Antibody Fv variants against a DRBM domain-containing protein

The target was a DRBM domain-containing protein from Amniota, with the sequence: MVAASPGKTPISLLQEYGTRLGRTPGYDLLKAEGQAHQPNFTFRVTLGDISCTGQGPSKKAAKHKAAEVALRLLRGGGAMLEPLEQRWGLGGH

The starting Fv had a heavy chain (HC) and a light chain (LC), each numbered sequentially: VH: QITLKESGPTLVKPTQTLTLTCTFSGFSLNTRNNAVSWIRQPPGKALEWLASISYTDRKRNNPSLKSRLTVTKDTSKNQVVLTMTNMDPVDTATYYCARAQIYGGSITLFGIWGQGTLVTVSS VL: DIQMTQSPSSLSTSVGDRVTITCRASQDIRYNLAWYQQKPGKAPKLLIYAADVLESGVASRFSGSGSGTDFTFTISSLQPEDVATYFCQQTRSLPLTFGQGTKLEIK

Predicted starting complex, target first:
Amino acid sequence: MVAASPGKTPISLLQEYGTRLGRTPGYDLLKAEGQAHQPNFTFRVTLGDISCTGQGPSKKAAKHKAAEVALRLLRGGGAMLEPLEQRWGLGGH
Amino acid sequence: QITLKESGPTLVKPTQTLTLTCTFSGFSLNTRNNAVSWIRQPPGKALEWLASISYTDRKRNNPSLKSRLTVTKDTSKNQVVLTMTNMDPVDTATYYCARAQIYGGSITLFGIWGQGTLVTVSS
Amino acid sequence: DIQMTQSPSSLSTSVGDRVTITCRASQDIRYNLAWYQQKPGKAPKLLIYAADVLESGVASRFSGSGSGTDFTFTISSLQPEDVATYFCQQTRSLPLTFGQGTKLEIK
């Protein structure tokens, strides 16, 4: 699947989405493991009530994957349990 | 650590009403990204989603079971109760409750499940 | 309702082999697909969500791919503890529906 804006990274796209919500995505390195020639990094991204992870062979790749996953969750349009007008709860927590 | 556990009768006669309680810990149905769902699995068969209840008390039931299902919650006790009327031998299954994670208003996955309870419906 | 069709229904193979299981949705579900492992007498365990994202604590030999209607689940090198039934599940629309499962055995 081609990104909606060629040349933009998942991190940049998630930042743009967060700006529309008045929030900034946060990234945390959770784990660095594997051998020196085959490292595996795990990053967590948080934005509002989203918290998900991504893995990759570099810190940059893991951050990109985490952001990509967050975008899939935000843009997915899945099995709706809460109406869009109520998805953030009473009082906008 | 999130845990869920199903409790209730394991043997029910046809036409009776089944009441199951899901008791959970490690999360609250006061937060918007959480719901509790009921899923069943007849022996040797596929899983079937039954019902979900969210932090705003929004409820959705599988339309194939129509008005047989009622789901309620008691947030202060961390409990969700499933009631299923007019039980039949075809309803024999293992019943699970699970934490449903909601993003963008939509259920996205069932990350943590209870151990399940087998309910046998037999005359 | 969205029907999920898995293939094959059962599979018998050797330790160390690559295992591939497919799941087809009756309509476009984008990336709204999860894979679960279920061992006899146990609740399902989430392995993969959003089509290709590995759940925390899950072994890296498990992977997923695909989008839209055609999805693939892979075990890169089968281990003895991987004997189980594997299910896909769509999260695109209600009612949530599951594939019928693929029973994996060691030869």
């Amino acid at each position: 699947m081609v990104a909606a804006s060629p040349g933009k990274t998942p991190i940049s796209l998630l930042q743009e989405y967060g700006t529309r919500l008045g929030r900034t995505p946060g990234y945390d390195l959770l784990k660095a493991e594997g051998q020196a020639h085959q490292p595996n990094f795990t990053f967590r991204v948080t934005l509002g009530d989203i918290s998900c992870t991504g893995q990759g062979p570099s810190k940059k790749a893991a951050k990109h994957k985490a952001a990509e996953v967050a975008l899939r969750l935000l843009r997915g349009g899945g099995a709706m349990l809460e109406p869009l007008e109520q998805r953030w709860g009473l009082g906008g927590h | 650590q999130i845990t869920l556990k199903e409790s209730g009768p394991t043997l029910v006669k046809p036409t009776q009403t089944l009441t199951l309680t899901c008791t959970f810990s490690g999360f609250s149905l006061n937060t918007r990204n959480n719901a509790v769902s009921w899923i069943r699995q007849p022996p040797g068969k596929a899983l079937e989603w039954l019902a979900s209840i969210s932090y705003t008390d929004r409820k959705r039931n599988n339309p194939s079971l129509k008005s047989r299902l009622t789901v309620t919650k008691d947030t202060s006790k961390n409990q969700v109760v499933l009631t299923m009327t007019n039980m039949d031998p075809v309803d024999t299954a293992t019943y699970y409750c699970a934490r449903a994670q909601i993003y963008g208003g939509s259920i996205t996955l069932f990350g943590i499940w209870g151990q399940g309870t087998l309910v046998t419906v037999s005359s | 309702d969205i029907q999920m069709t898995q293939s094959p229904s059962s599979l018998s193979t050797s330790v160390g082999d690559r295992v591939t299981i497919t799941c087809r949705a009756s309509q476009d579900i984008r990336y709204n697909l999860a894979w679960y492992q279920q061992k006899p007498g146990k609740a399902p365990k989430l392995l993969i969500y959003a089509a290709d994202v590995l759940e925390s604590g899950v072994a890296s030999r498990f992977s997923g791919s695909g989008s839209g209607t055609d999805f693939t689940f892979t075990i890169s090198s089968l281990q003895p503890e991987d004997v189980a039934t594997y299910f896909c599940q769509q999260t695109r629309s209600l009612p949530l529906t599951f594939g019928q499962g693929t029973k994996l055995e060691i030869k």

All structures and mutational effects described here were predicted by computation, and none was measured experimentally.

1. Tryptophan in place of HC Arg60, in CDR-H2, was predicted to be neutral. The arginine had lain against target Leu81 and hydrogen-bonded to the backbone of target Met80, whereas tryptophan kept only the leucine contact. Neighbouring contacts with target Leu81 and Glu82 also lapsed, but HC Arg32 reached target Arg87, which may have compensated. The starting design remained the template, the best design so far and the basis of the next trial.

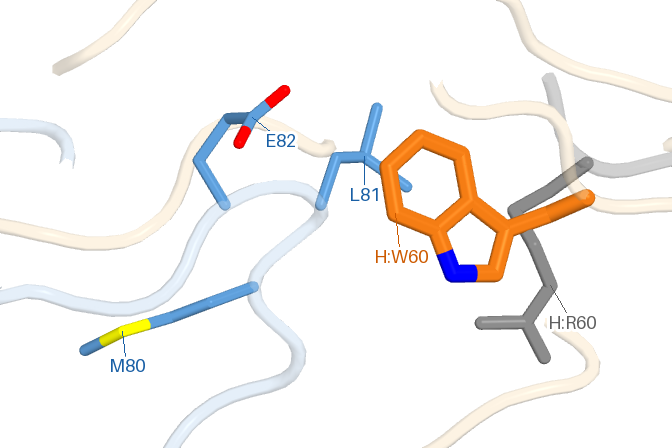
Tryptophan (orange, new) in place of HC Arg60 (gray, old), with target Met80, Leu81 and Glu82 in blue. In every panel, a dashed line is a polar contact in that particular model; a bond that most other predictions lack is treated as absent in the text.

2. Serine in place of HC Asn30, in CDR-H1, together with lysine in place of HC Thr56, in CDR-H2, left predicted binding about the same. Neither residue at HC position 30 made steady contact with the target. The lysine stayed against target Glu82 without the threonine's hydrogen bond and, despite its opposite charge, formed no salt bridge. LC Arg30 also lost its bonds to the target backbone. Neither mutation was kept.

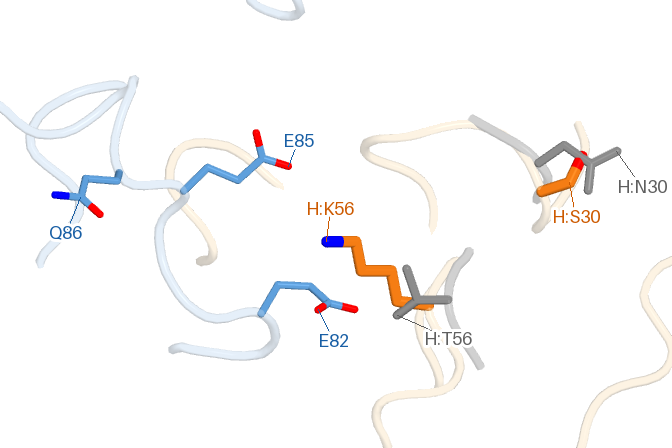
Lysine in place of HC Thr56 and serine in place of HC Asn30, with target Glu82, Glu85 and Gln86.

3. Phenylalanine in place of LC Leu94, in CDR-L3, gave a better predicted binder. Leucine had reached only target Ala79, while the ring extended across target Ala79, Met80 and Leu81, and LC Arg92 gained contact with target Gly77. The larger side chain probably buried more of this hydrophobic stretch of loop. This variant became the template.

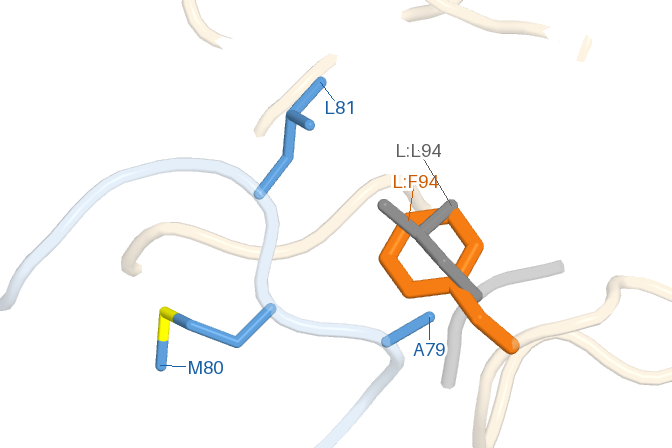
Phenylalanine in place of LC Leu94, with target Ala79, Met80 and Leu81.

4. Phenylalanine in place of HC Ile102, in CDR-H3, was predicted to be deleterious. The isoleucine had only grazed target Leu81 and Glu82, and the ring came to rest against the glutamate. Added nonpolar bulk may have been ill suited to a carboxylate that needs water or polar partners. Isoleucine was retained.

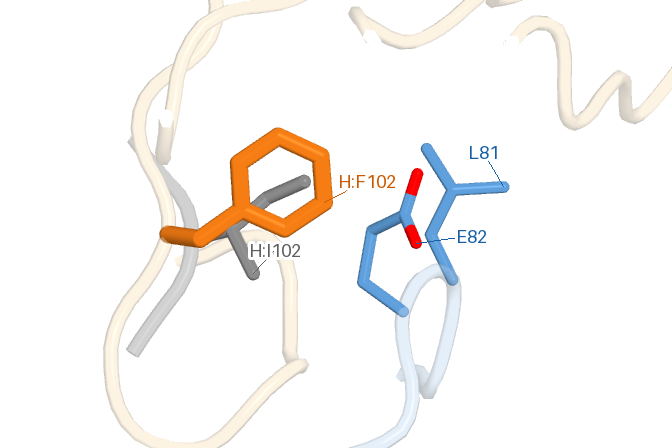
Phenylalanine in place of HC Ile102, with target Leu81 and Glu82.

5. With phenylalanine in place of HC Ser52 and asparagine in place of HC Tyr55, both in CDR-H2, the Fv was a poorer predicted binder. The phenylalanine met target Leu81, which serine had scarcely reached, and HC Ile102 joined it there. However, asparagine lost the tyrosine's contact with target Glu82, and HC Ser54 and HC Thr56 stopped hydrogen-bonding to that residue. These losses plausibly outweighed the extra packing, although neither mutation could be blamed alone. Both were discarded.

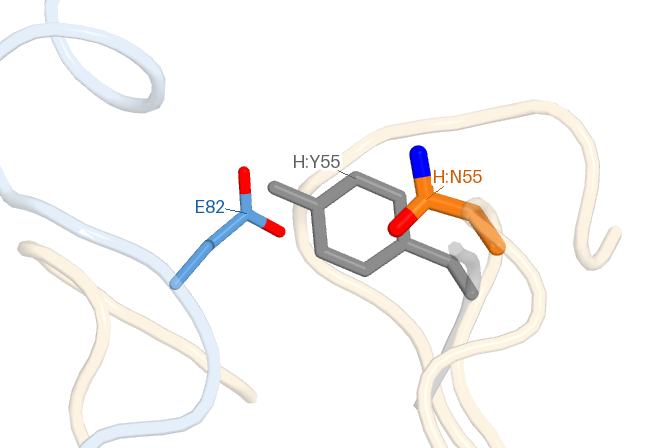
Asparagine in place of HC Tyr55, with target Glu82.

6. Valine in place of LC Ala50 and alanine in place of LC Val53, both in CDR-L2, were together predicted to be beneficial. LC Val50 preserved a backbone hydrogen bond to target Arg72 and added packing against it. LC Ala53 still touched target Val69, as framework residue LC Tyr49 now did. Shifting the bulk may have improved the fit to the target helix, despite lost contacts with target Gly76 and Gly77. Both mutations entered the template, their separate contributions unresolved.

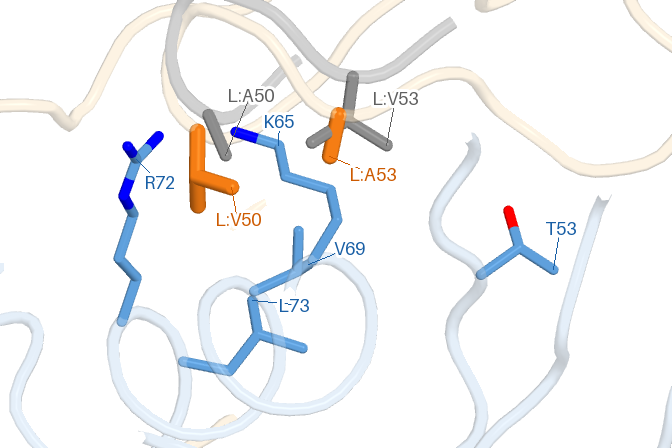
Valine in place of LC Ala50 and alanine in place of LC Val53, with target Val69, Arg72, Leu73 and nearby residues.

7. Tyrosine in place of LC Val50 produced a far poorer predicted binder. Both the backbone hydrogen bond and the packing against target Arg72 persisted, so the contacts did not explain the decline. One possibility is that a large, rigid ring was hard to accommodate beside the helix. Valine stayed.

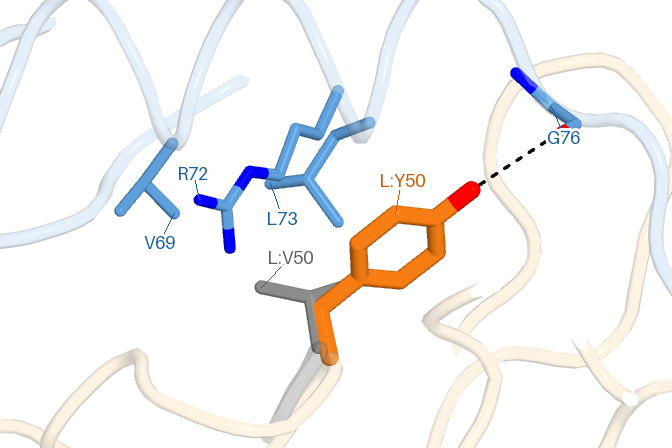
Tyrosine in place of LC Val50, with target Val69, Arg72, Leu73 and Gly76.

8. The predicted effect of phenylalanine in place of HC Ile107, in CDR-H3, was neutral. The ring kept contact with target Leu81 and added target Glu82, but the main-chain hydrogen bond to target Ala79 disappeared. Next to it, HC Ser106 traded its hold on target Gly78 for a main-chain bond to target Leu81. The loop appeared to have exchanged one set of interactions for a comparable one, and the template was unchanged.

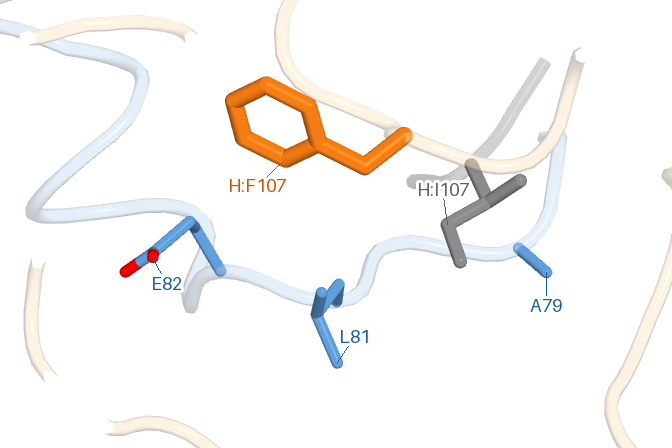
Phenylalanine in place of HC Ile107, with target Ala79, Leu81 and Glu82.

9. Lysine in place of HC Arg32, in CDR-H1, made neither a better nor a poorer predicted binder. In this template the arginine formed a salt bridge with target Asp49, whereas lysine, despite its matching charge, only brushed the aspartate. The bridge therefore seemed to contribute little. The mutation was not carried forward.

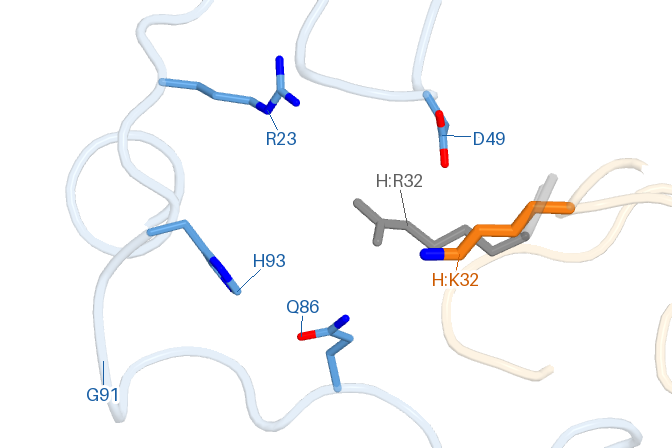
Lysine in place of HC Arg32, with target Arg23, Asp49, Gln86, Gly91 and His93.

10. Leucine in place of LC Asn32, in CDR-L1, was predicted to be beneficial. Asparagine had hydrogen-bonded to the backbone of target Gly76, while leucine merely skimmed target Gly76, Gly77 and Gly78, so its own contacts did not account for the gain. Elsewhere, HC Arg58 formed a salt bridge with target Glu82, and LC Arg30 regained its bond to target Gly76, although it also approached the like charge of target Arg75. The benefit may have come indirectly, from a reseating of the target loop. Leucine joined the template.

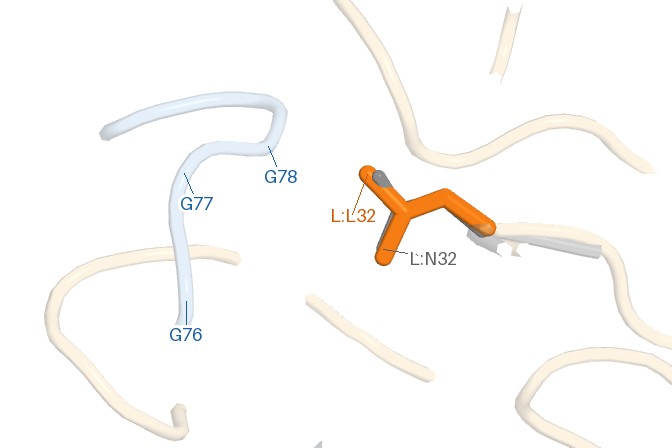
Leucine in place of LC Asn32, with target Gly76, Gly77 and Gly78.

11. Phenylalanine in place of HC Tyr103, in CDR-H3, was predicted to be neutral. Either ring lay against target Ile50 and Leu73, suggesting that this hydrophobic patch had little use for the hydroxyl group. The template kept tyrosine.

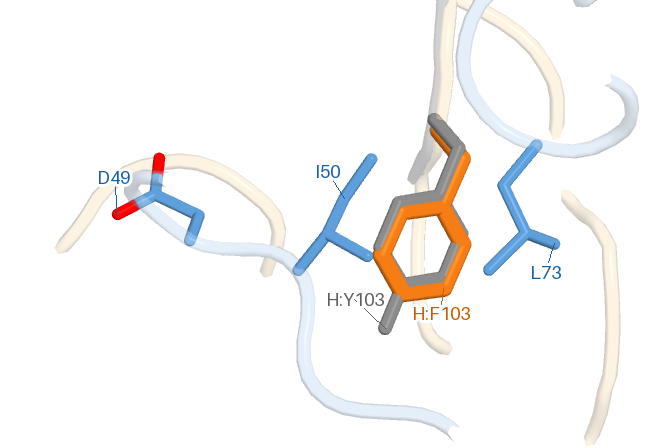
Phenylalanine in place of HC Tyr103, with target Asp49, Ile50 and Leu73.

12. Threonine in place of LC Leu54, in CDR-L2, yielded a comparable predicted binder. Both residues hydrogen-bonded to target Thr53 through their own backbone, which probably explains why the side chain mattered little. The mutation was set aside.

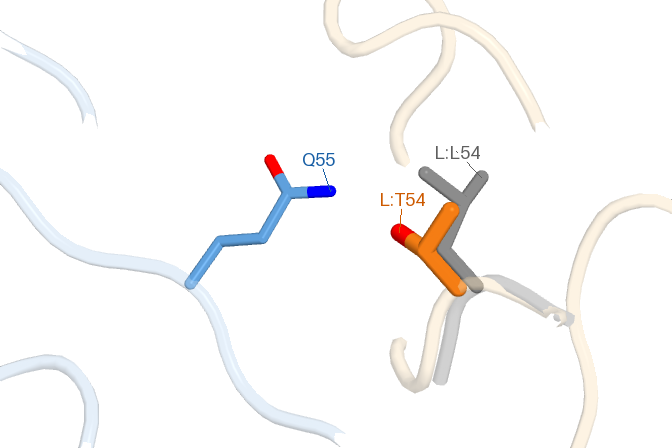
Threonine in place of LC Leu54, with target Gln55.

13. Isoleucine in place of HC Ser54, in CDR-H2, combined with arginine in place of HC Ser106, in CDR-H3, was predicted to be deleterious. The arginine spread along the target from Gly76 to Met80, keeping the serine's hydrogen bond to target Gly78 but not that to target Gly77. Isoleucine maintained packing but could not hydrogen-bond to target Glu82, from which HC Thr56 and HC Ile102 also disengaged. As in trial 5, the glutamate's loss of polar partners was a plausible cause, though the mutations were not tested separately. Neither was adopted.

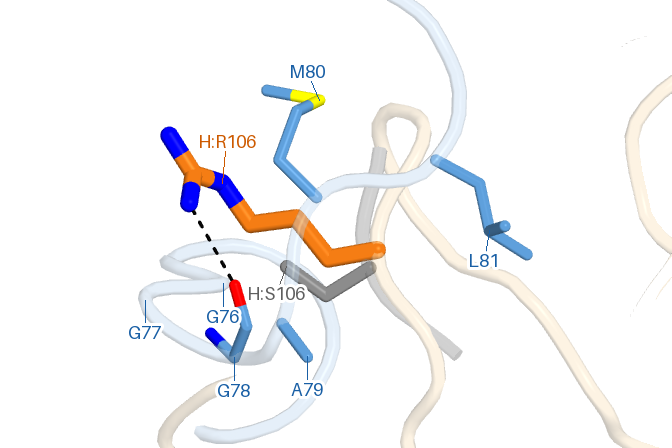
Arginine in place of HC Ser106, with target Gly76 through Leu81.

14. Asparagine in place of LC Thr91, in CDR-L3, had no appreciable effect on predicted binding. The position's only contact, a main-chain hydrogen bond with target Ala79, survived, presumably because it depended little on the side chain. Threonine was retained.

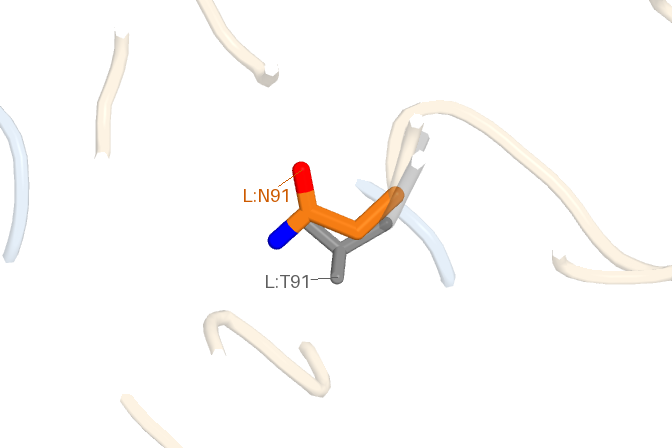
Asparagine in place of LC Thr91, with no target residue near enough to be drawn.

15. Glutamine in place of HC Arg60 and leucine in place of LC Val50 were jointly predicted to be neutral. Like tryptophan in trial 1, glutamine stayed against target Leu81 but lost the bond to target Met80. Leucine kept both interactions with target Arg72 and reached target Leu73, while LC Tyr49 lost contact with that residue. Packing on the helix thus seemed to be redistributed more than increased, and the template stood.

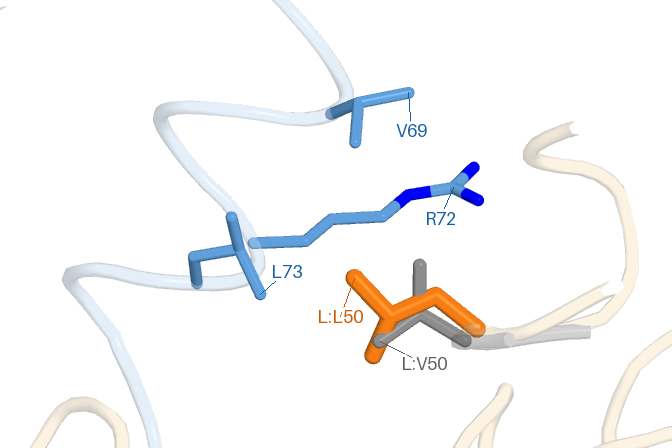
Leucine in place of LC Val50, with target Val69, Arg72 and Leu73.

16. With tyrosine in place of LC Phe94, the Fv was about as good a predicted binder as the template. Tyrosine still lay against target Ala79 and Met80 and added hydrogen bonds to their backbone, but it no longer touched target Leu81. The polar gain may have offset the hydrophobic loss. Phenylalanine was kept.

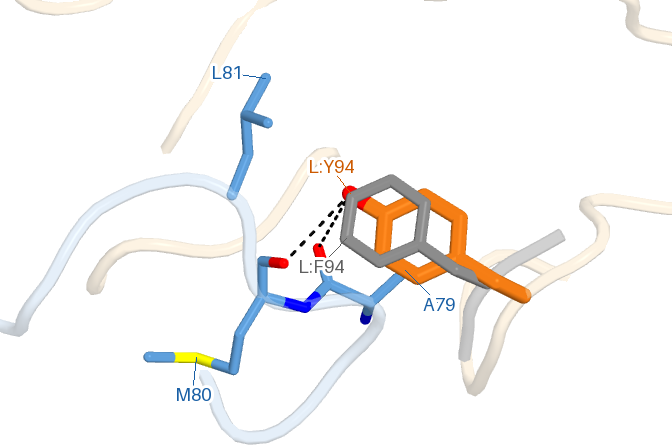
Tyrosine in place of LC Phe94, with target Ala79, Met80 and Leu81.

17. Serine in place of LC Asp52, in CDR-L2, resulted in a poorer predicted binder. Aspartate had formed salt bridges with target Lys65 and Arg72, two turns apart on one face of the helix, whereas serine offered only a hydrogen bond to the lysine. Contacts with target Gly77 and Glu82 also lapsed elsewhere. The negative charge probably mattered against this basic surface, and aspartate was retained.

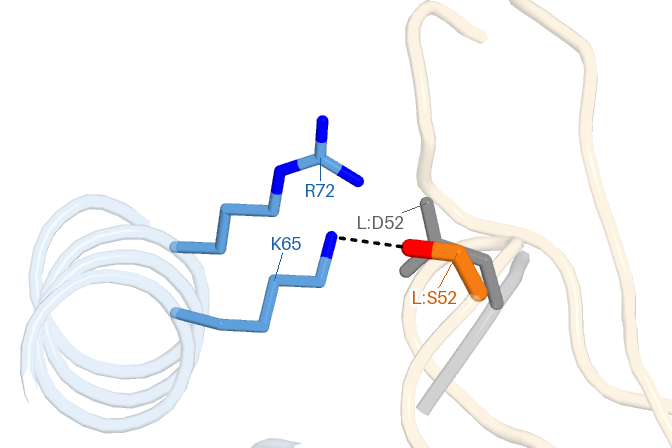
Serine in place of LC Asp52, with target Lys65 and Arg72.

18. Asparagine in place of HC Arg32 was predicted to be neutral. The arginine, by now paired with target Glu85, gave way to a side chain that hydrogen-bonded to target Asp49, and HC Arg58 lost its packing against target Glu82. Together with trial 9, this suggested that neither salt bridge from HC position 32 was important. The template was unchanged.

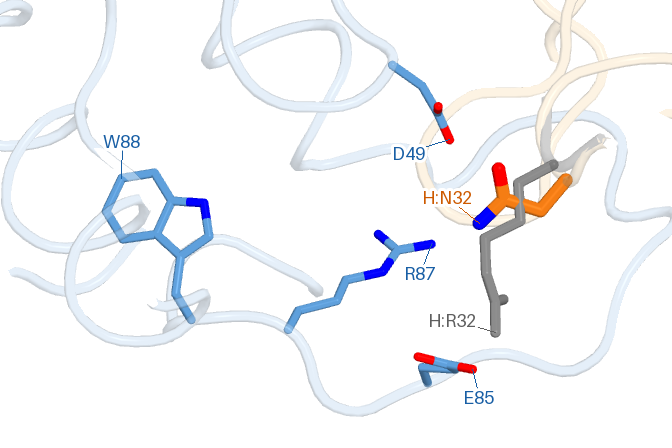
Asparagine in place of HC Arg32, with target Asp49, Glu85, Arg87 and Trp88.

The best design overall was that of trial 10, a far better predicted binder than the start, with a confidently modelled interface. It carried leucine in place of LC Asn32, valine in place of LC Ala50, alanine in place of LC Val53 and phenylalanine in place of LC Leu94.

Its sequence was: VH: QITLKESGPTLVKPTQTLTLTCTFSGFSLNTRNNAVSWIRQPPGKALEWLASISYTDRKRNNPSLKSRLTVTKDTSKNQVVLTMTNMDPVDTATYYCARAQIYGGSITLFGIWGQGTLVTVSS VL: DIQMTQSPSSLSTSVGDRVTITCRASQDIRYLLAWYQQKPGKAPKLLIYVADALESGVASRFSGSGSGTDFTFTISSLQPEDVATYFCQQTRSFPLTFGQGTKLEIK

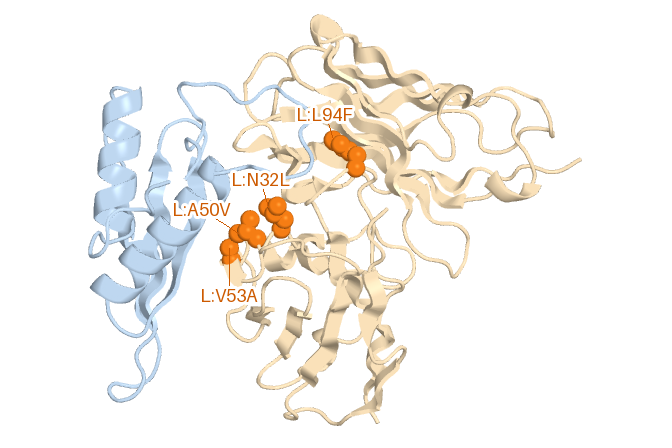
The final complex, with the target in pale blue, the binder in pale orange and side chains that differ from the start as orange spheres.

Taken together, the predictions favoured a binder that held both the target loop from Gly76 to Glu82 and the preceding helix. Along the loop, they favoured an aromatic residue at LC position 94 over the hydrophobic stretch, alongside main-chain hydrogen bonds from CDR-H3 and CDR-L3. Leucine was preferred to asparagine at LC position 32, beside the target glycines. Target Glu82 appeared best served by polar partners, namely HC Ser54, HC Thr56 and HC Arg58, with HC Tyr55 packed against it, although the threonine's hydrogen bond could be spared.

At the helix, the predictions favoured a negative charge at LC position 52, facing target Lys65 and Arg72, and a medium-sized aliphatic residue at LC position 50 paired with alanine at LC position 53. Either tyrosine or phenylalanine at HC position 103 covered target Ile50 and Leu73. HC positions 32, 60 and 107 and LC positions 54 and 91 tolerated the substitutions tried. The changes to avoid, on these predictions, were tyrosine at LC position 50, phenylalanine at HC position 102, loss of the charge on LC Asp52, and combinations that added packing while stripping target Glu82 of its hydrogen bonds.